Side-chain changes in a minibinder against an archaeal DUF86 protein

The target is a DUF86 domain-containing protein from Archaea.

Target sequence: MRFNMKRKDQYSRKLEFIIDKISILPDNIEENIFYIDALFYRLQVSINVAMDVIAMLCKDLGITVRDDYSNIDDLESLNIFQKDLLKHLRRLNGLRNVLVHRYNKIEEERIIQEKKNFVDNLKKFVKDVEKVINERLQLSK

Starting binder sequence: AYNDEDADLRFELFFEADDVLKFLAGSDKSGEEKTEIVEAFLKSVDDNVDSKAIRKAIAGYALYQFNRLLYEQAQREKAQ

Co-folded model of the target and the binder:
Amino acid sequence: MRFNMKRKDQYSRKLEFIIDKISILPDNIEENIFYIDALFYRLQVSINVAMDVIAMLCKDLGITVRDDYSNIDDLESLNIFQKDLLKHLRRLNGLRNVLVHRYNKIEEERIIQEKKNFVDNLKKFVKDVEKVINERLQLSK
Amino acid sequence: AYNDEDADLRFELFFEADDVLKFLAGSDKSGEEKTEIVEAFLKSVDDNVDSKAIRKAIAGYALYQFNRLLYEQAQREKAQ
């Protein structure tokens, strides 16, 4: 498997972007539409980049890249990631689909209540991907 | 379907939007001056990016983060 320093930087930039987007959010978000809208767009972008990272992993592991759910399924079949992570990734992709389409007030409140769980799942994704890149893709520093 | 070039373009544009927003957050420019800078960035995206989906994604992200930035600036100015 060929892999160069530039590809590792591509992964690192995307993973750092995800962390940056989810790390700078105010604690009391539900009272302010400016913070709610900013949160939803930060989550949407973070999940989009996470799905791009999943597609990059598929390509680098020799798996044909398909839609986001199929890519997650294919990575699950390789047993490279913990089962809980892949469950969380499917939930995050479902959230992105809600965020892209119109959502109602009830969905908005549910997303705000689940904010910490979504953030924690994205943090775990970043950590687990860094481990896979280092152990499976023969990335040197 | 996933396309490497579109994914790379989308990511780089999010990164550039983020660079603009970070610059504005640290700047003492007026809200009007900051608005002009964001509008110039979005005009450049509109002029140079063929994908309507990418243009909309970048604009949504940048504008809503910028609206939050302006709100925070206004709140700080009131507290002084």

All structures and outcomes here are computed predictions, and none has been confirmed by experiment.

Round 1. Two mutations fall in the binder's first helix: alanine 7 to leucine and phenylalanine 14 to tryptophan. Ala7 only grazes target Asp52, while Phe14 rests on target Phe17 and Val45. Predicted binding is much weaker, and the starting design remains the current lead. The variant cannot be placed reliably on the target, so neither larger side chain can be singled out as the cause.

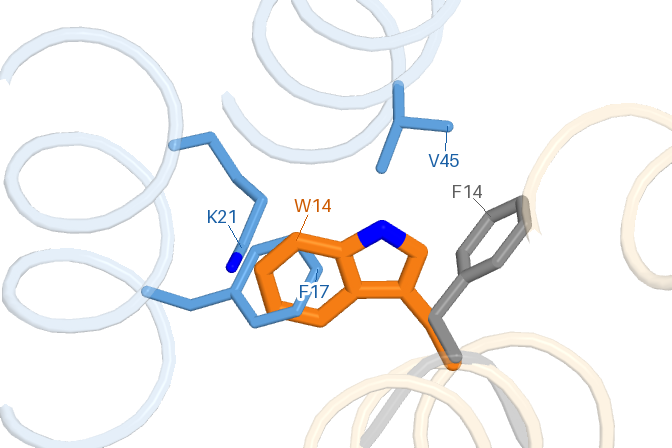
Phenylalanine 14 to tryptophan, overlaid on the earlier pose, with the old side chain gray, the new one orange, and target Phe17, Lys21 and Val45 blue. These views use one predicted model apiece and draw its polar contacts as dashes; some don't hold up in repeat predictions, and the text doesn't count them.

Round 2. Alanine 7 to threonine is paired with glycine 60 to leucine in the third helix. The original residues lightly brush target Asp52 and Tyr41, respectively. The result is a large predicted loss. Again no dependable binding arrangement emerges, leaving no contacts to explain it.

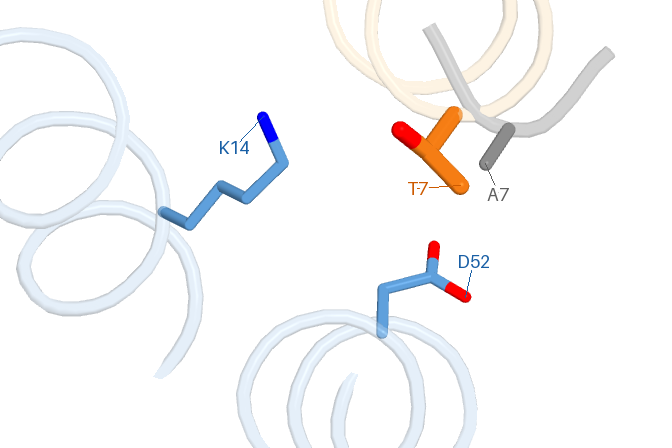
Alanine 7 to threonine, with target Lys14 and Asp52.

Round 3. Aspartate 4 to glutamate lengthens a first-helix side chain that forms a salt bridge with target Lys59. Predicted binding is much stronger, and this variant becomes the current lead. Glu4 pairs with both Lys59 and Arg7 of the target, although binder Tyr2 loses contact with target Asp52. The extra methylene probably lets one carboxylate reach two positive groups.

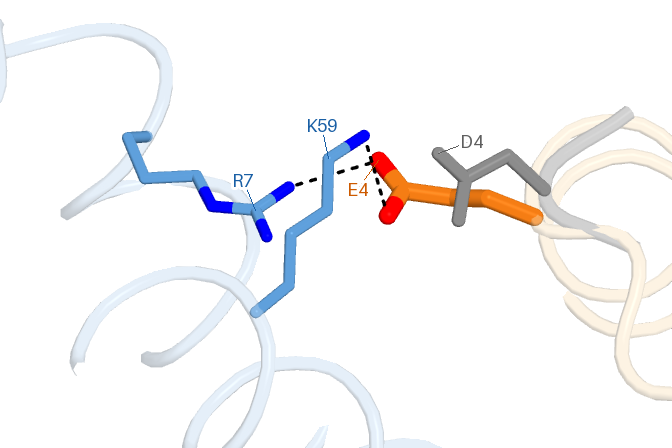
Aspartate 4 to glutamate, with target Arg7 and Lys59.

Round 4. The mutation is glutamine 65 to tryptophan, in the third helix. Gln65 lies against target Ala38 and Arg42, hydrogen bonding to Arg42 and to the Ala38 backbone. A large predicted loss follows. Trp65 touches both residues but makes neither hydrogen bond, and binder Tyr61 loses contact with target Lys21 and Tyr41. The bulky ring appears to sacrifice polar bonds while disturbing a neighbor.

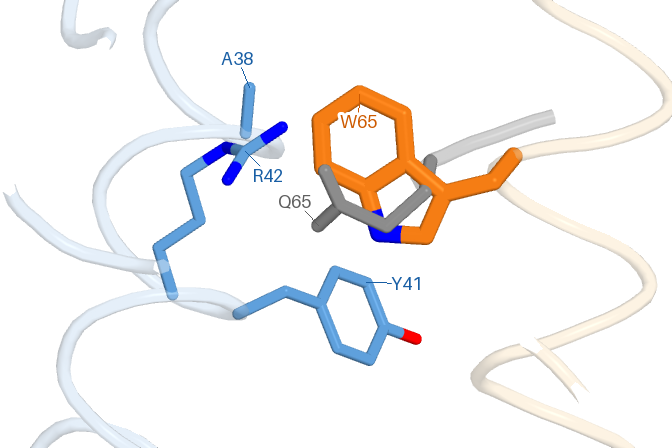
Glutamine 65 to tryptophan, with target Ala38, Tyr41 and Arg42.

Round 5. The first helix takes phenylalanine 15 to isoleucine and aspartate 18 to leucine. Phe15 skims target Arg13 and Phe17, while Asp18 pairs with target Lys21 near the like-charged target Asp20. Predicted binding is far weaker. The variant has no reliable placement; removing the salt bridge may contribute, but the two mutations cannot be separated.

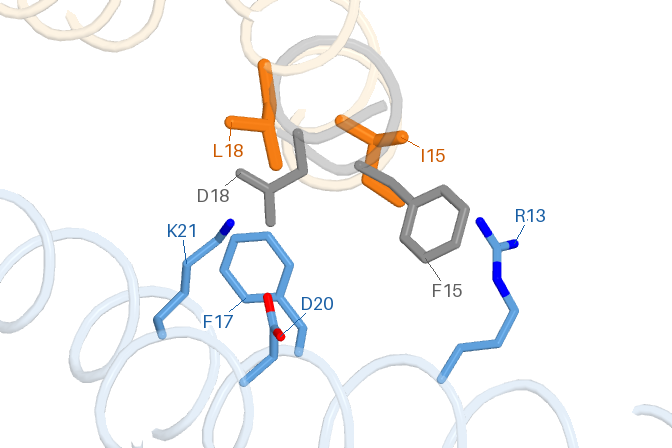
Phenylalanine 15 to isoleucine and aspartate 18 to leucine, with target Arg13, Phe17, Asp20 and Lys21.

Round 6. Glutamine 65 to tyrosine replaces the amide that hydrogen bonds to target Ala38 and Arg42. The predicted loss is large. Tyr65 instead meets target Phe40, Tyr41 and Gln44, hydrogen bonding to the last, while binder Tyr61, Asn67 and Tyr71 each lose a contact. This suggests that the helix shifts to accommodate the ring, at a cost one new bond cannot repay.

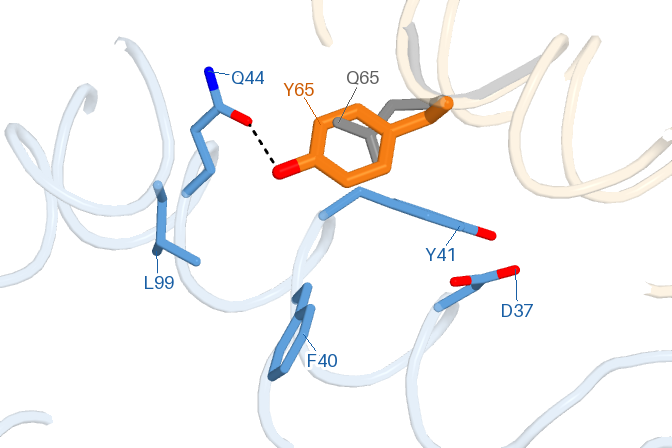
Glutamine 65 to tyrosine, with the old binder overlaid on the new pose beside target Phe40, Tyr41 and Gln44.

Round 7. Tyrosine 2 to glutamate, in the opening loop, accompanies arginine 68 to lysine in the third helix. Tyr2 contacts target Ala55 and Val65; Arg68 contacts target Tyr35 and Ala38, close to the positive target Arg42. Predicted binding is weaker. Lys68 keeps the packing without the close like charge, whereas Glu2 finds no lasting partner. Losing the tyrosine's nonpolar contacts is the likelier cause, though it is not tested alone.

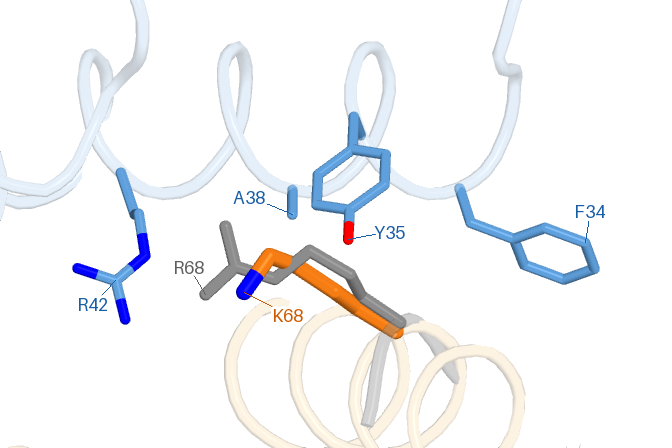
Arginine 68 to lysine, with target Phe34, Tyr35, Ala38 and Arg42.

Round 8. Tyrosine 61 to isoleucine alters a third-helix residue that spans target Lys21, Tyr41, Arg42 and Val45. Predicted binding weakens sharply. Of those partners, Ile61 retains only Tyr41, and binder Gln65 loses its hold on target Ala38. Despite some new contacts elsewhere, a short branched side chain seems unable to replace the broad ring.

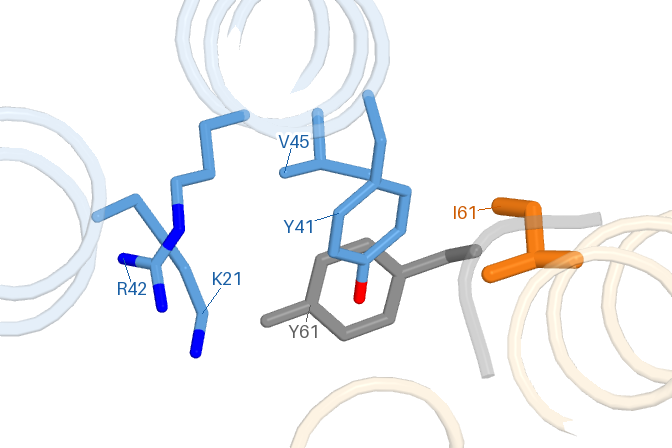
Tyrosine 61 to isoleucine, with target Lys21, Tyr41, Arg42 and Val45.

Round 9. Glutamate 72 to lysine reverses a charge late in the third helix, where Glu72 lies against target Tyr35 and hydrogen bonds to it. This gives a predicted loss. Lys72 still touches Tyr35, but the bond is gone, as is the packing of binder Gln65 against target Ala38. A likely reason is that lysine cannot accept a hydrogen bond from the tyrosine hydroxyl.

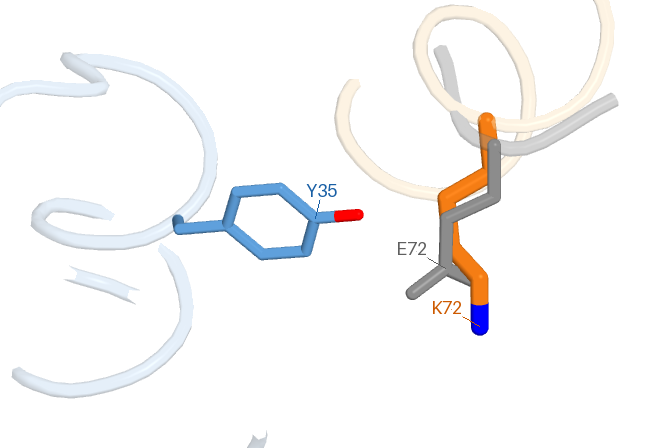
Glutamate 72 to lysine, with target Tyr35.

Round 10. Tyrosine 64 to alanine removes a third-helix ring that sits against target Asp37 and Tyr41. Predicted binding is stronger, so Ala64 joins Glu4 in the current lead. Alanine touches the same two residues, and the contacts alone do not explain the gain. Possibly a methyl group fits this spot with less crowding.

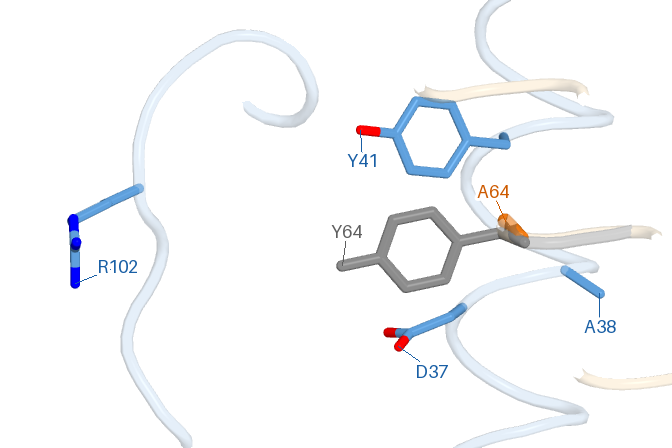
Tyrosine 64 to alanine, with target Asp37, Ala38, Tyr41 and Arg102.

Round 11. Arginine 10 to leucine changes the first-helix residue that forms a salt bridge with target Asp52. The outcome is a large predicted loss. Leu10 makes no persistent contact, binder Tyr2 leaves target Ala55 and Val65, and binder Glu4 loses target Arg7. The bridge to Asp52 may therefore steady this whole end of the binder.

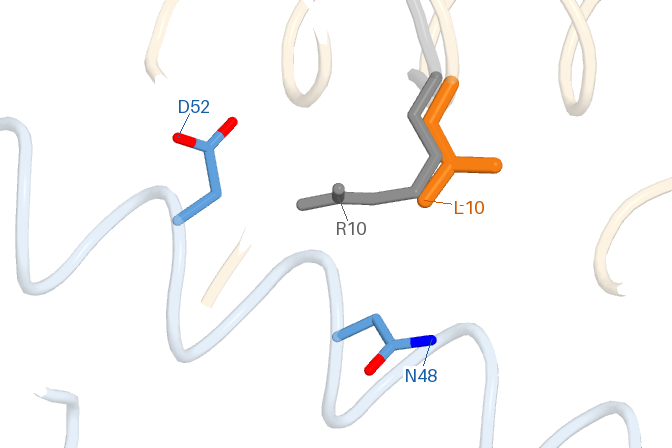
Arginine 10 to leucine, with target Asn48 and Asp52.

Round 12. The third helix receives lysine 56 to glutamate and arginine 68 to proline. Lys56 has no regular target partner, while Arg68 rests on target Tyr35 and Ala38 near Arg42. Predicted binding is about the same, and the current lead stays. Glu56 remains unengaged, Pro68 meets target Phe34 and Tyr35, and binder Tyr61 gains a hydrogen bond to target Lys21. Relief of charge repulsion might offset proline's usual cost in a helix.

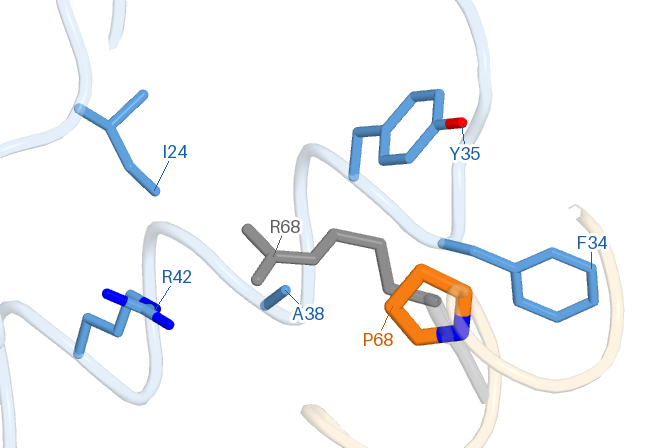
Arginine 68 to proline, with target Phe34, Tyr35, Ala38 and Arg42.

Round 13. Glutamate 4 to tyrosine comes with lysine 52 to glutamate. Glu4 bridges target Arg7 and Lys59, whereas Lys52, in the third helix, has no lasting target contact. There is little predicted change, and neither mutation is kept. Tyr4 lies against target Lys59 and Val65, binder Tyr2 gains a hydrogen bond to target Asp52, and Glu52 stays free. These contacts may compensate for the lost salt bridges.

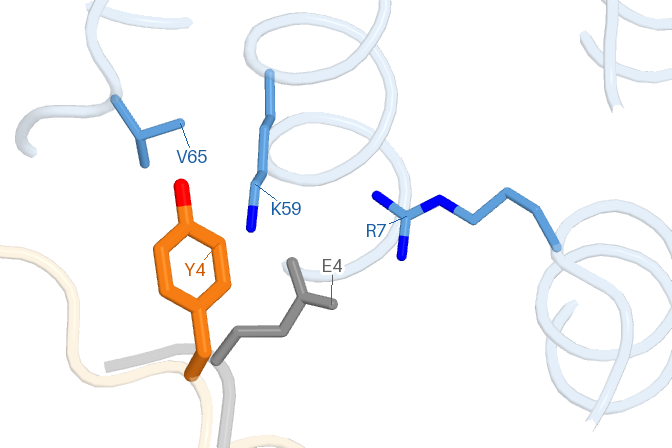
Glutamate 4 to tyrosine, with target Arg7, Lys59 and Val65.

Round 14. The mutations are phenylalanine 11 to tyrosine and phenylalanine 15 to aspartate, both in the first helix. Phe11 nestles among target Arg13, Lys14, Phe17 and Val49, while Phe15 only brushes Arg13 and Phe17. Much weaker binding is predicted. Tyr11 loses Lys14 and Val49, Asp15 scarcely reaches Phe17, and binder Glu12 loses its salt bridge to Arg13. Added polarity probably suits this largely nonpolar patch poorly, though either mutation could be responsible.

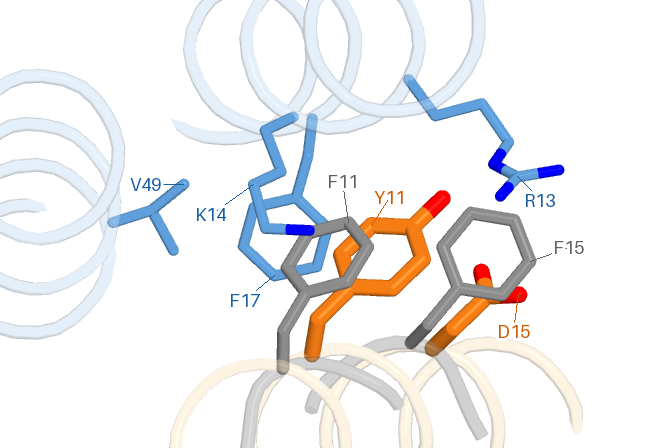
Phenylalanine 11 to tyrosine and phenylalanine 15 to aspartate, with target Arg13, Lys14, Phe17 and Val49.

Round 15. Glutamate 12 to isoleucine, in the first helix, is combined with tyrosine 61 to glutamate. Glu12 pairs with target Arg13, and Tyr61 covers target Lys21, Tyr41, Arg42 and Val45. Together the mutations bring a large predicted loss. Ile12 has no stable partner, while Glu61 forms a salt bridge with Lys21 and still touches Tyr41 and Val45. The new bridge apparently cannot make up for losing both the old one and the ring.

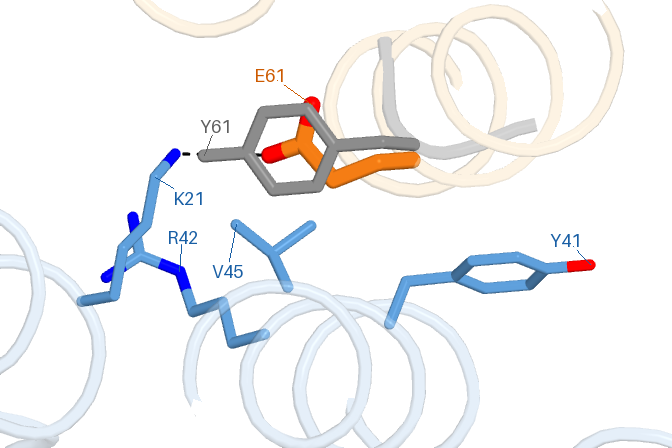
Tyrosine 61 to glutamate, with target Lys21, Tyr41, Arg42 and Val45.

Round 16. Alanine 7 to histidine and glycine 60 to tryptophan enlarge two residues that just reach target Asp52 and Tyr41, respectively. Predicted binding comes out weaker. Yet His7 lies against Asp52 and hydrogen bonds to it, and Trp60 rests on Tyr41. These added contacts do not account for the loss, a reminder that touching more of the target need not mean fitting it better.

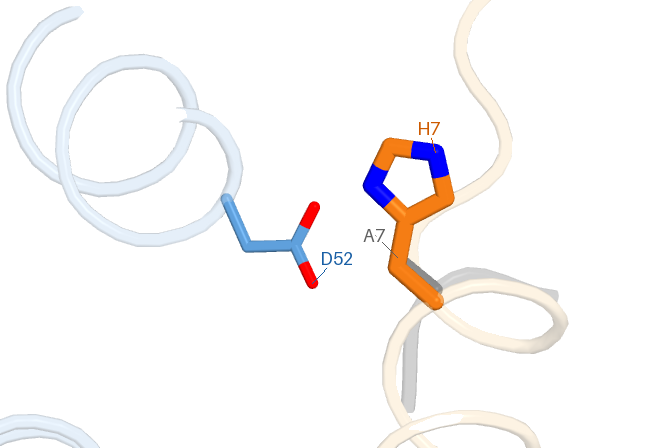
Alanine 7 to histidine, with target Asp52.

Round 17. Aspartate 18 to alanine removes the carboxylate that pairs with target Lys21 and sits near target Asp20. A predicted loss results. Ala18 makes only glancing contact with target Phe17 and Lys21. The attraction to Lys21 thus seems to outweigh any repulsion from Asp20.

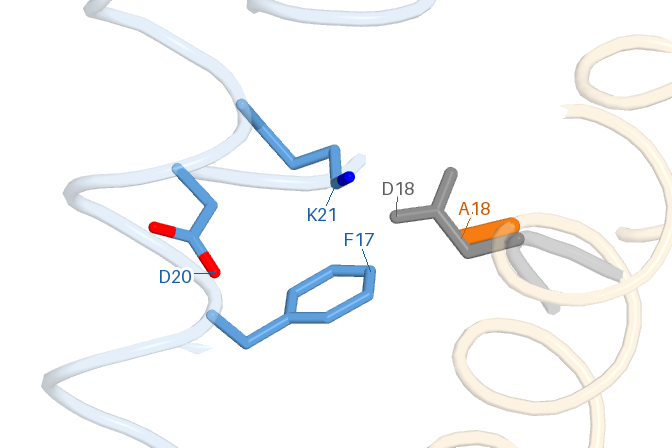
Aspartate 18 to alanine, with target Phe17, Asp20 and Lys21.

Round 18. Phenylalanine 14 to tryptophan is paired with arginine 68 to leucine. Phe14 contacts target Phe17 and Val45, and Arg68 contacts target Tyr35 and Ala38 beside Arg42. The pair yields a predicted gain, and both enter the current lead. Trp14 adds target Asn48 and Val49 to its partners; Leu68 adds target Phe34 and removes the like charge, although binder Tyr71 loses target Tyr35. Broader packing and less repulsion may both help, but neither mutation is isolated. Because Trp14 is tolerated here, the loss in round 1 more likely involves Leu7, alone or in combination.

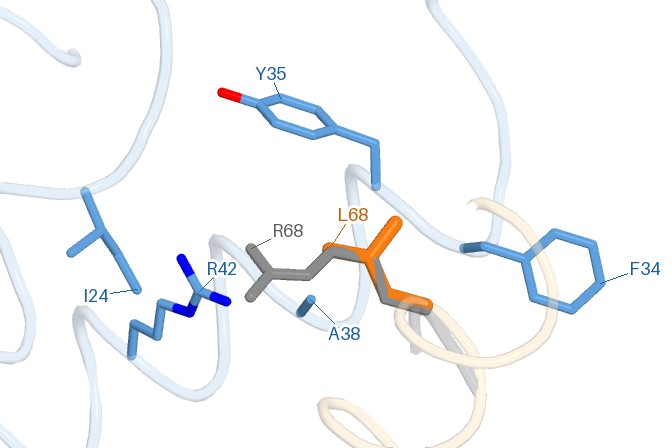
Arginine 68 to leucine, with target Phe34, Tyr35, Ala38 and Arg42.

Round 19. Leucine 68 to tyrosine puts a ring where Leu68 meets target Phe34, Tyr35 and Ala38. Predicted binding is essentially unchanged, so leucine stays. Tyr68 touches the same residues, suggesting that this patch accepts aliphatic and aromatic side chains alike.

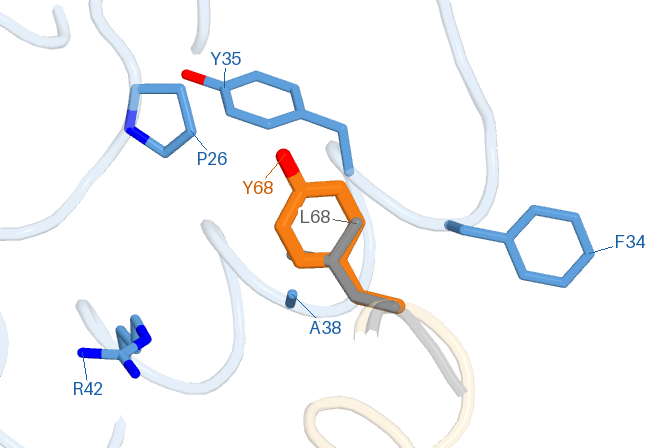
Leucine 68 to tyrosine, with target Phe34, Tyr35, Ala38 and Arg42.

The best design overall comes from round 18, with much stronger predicted binding than the start. It carries aspartate 4 to glutamate, phenylalanine 14 to tryptophan, tyrosine 64 to alanine and arginine 68 to leucine.

Final binder sequence: AYNEEDADLRFELWFEADDVLKFLAGSDKSGEEKTEIVEAFLKSVDDNVDSKAIRKAIAGYALAQFNLLLYEQAQREKAQ

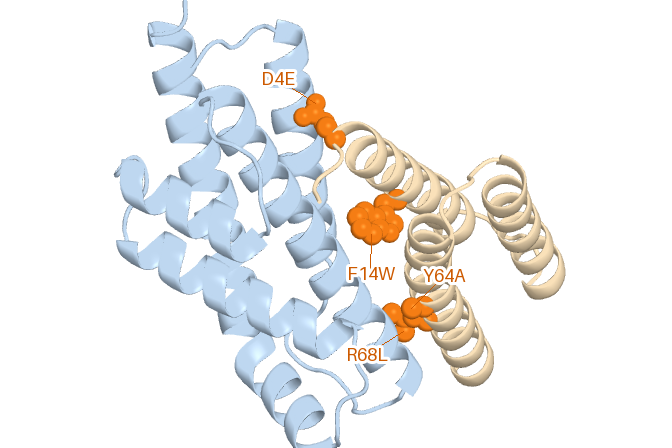
The final complex, with the target pale blue, the binder pale orange, and side chains that differ from the start as orange spheres.

Along the binder's first helix, the predictions favor aromatic residues flanked by complementary charges. Phe11 and Trp14 cover the patch around target Phe17 and Val49. Glu4 reaches target Arg7 and Lys59, though tyrosine there fares similarly in a paired change. Binder Arg10, Glu12 and Asp18 pair with target Asp52, Arg13 and Lys21, respectively. The final model also links binder Asp8 to target Lys14 and binder Lys22 to target Asp20, although neither position is varied.

On the third helix, they favor a broad ring at 61, a small side chain at 64, hydrogen-bonding glutamine at 65, an uncharged packing residue at 68 and a hydrogen bond acceptor at 72. They disfavor large rings at 65, uncharged replacements at 10 or 18, and lysine at 72. With less certainty, since the mutations come in pairs, they also argue against enlarging positions 7 and 60, adding polarity at 11 and 15, or giving up the tyrosine at 2.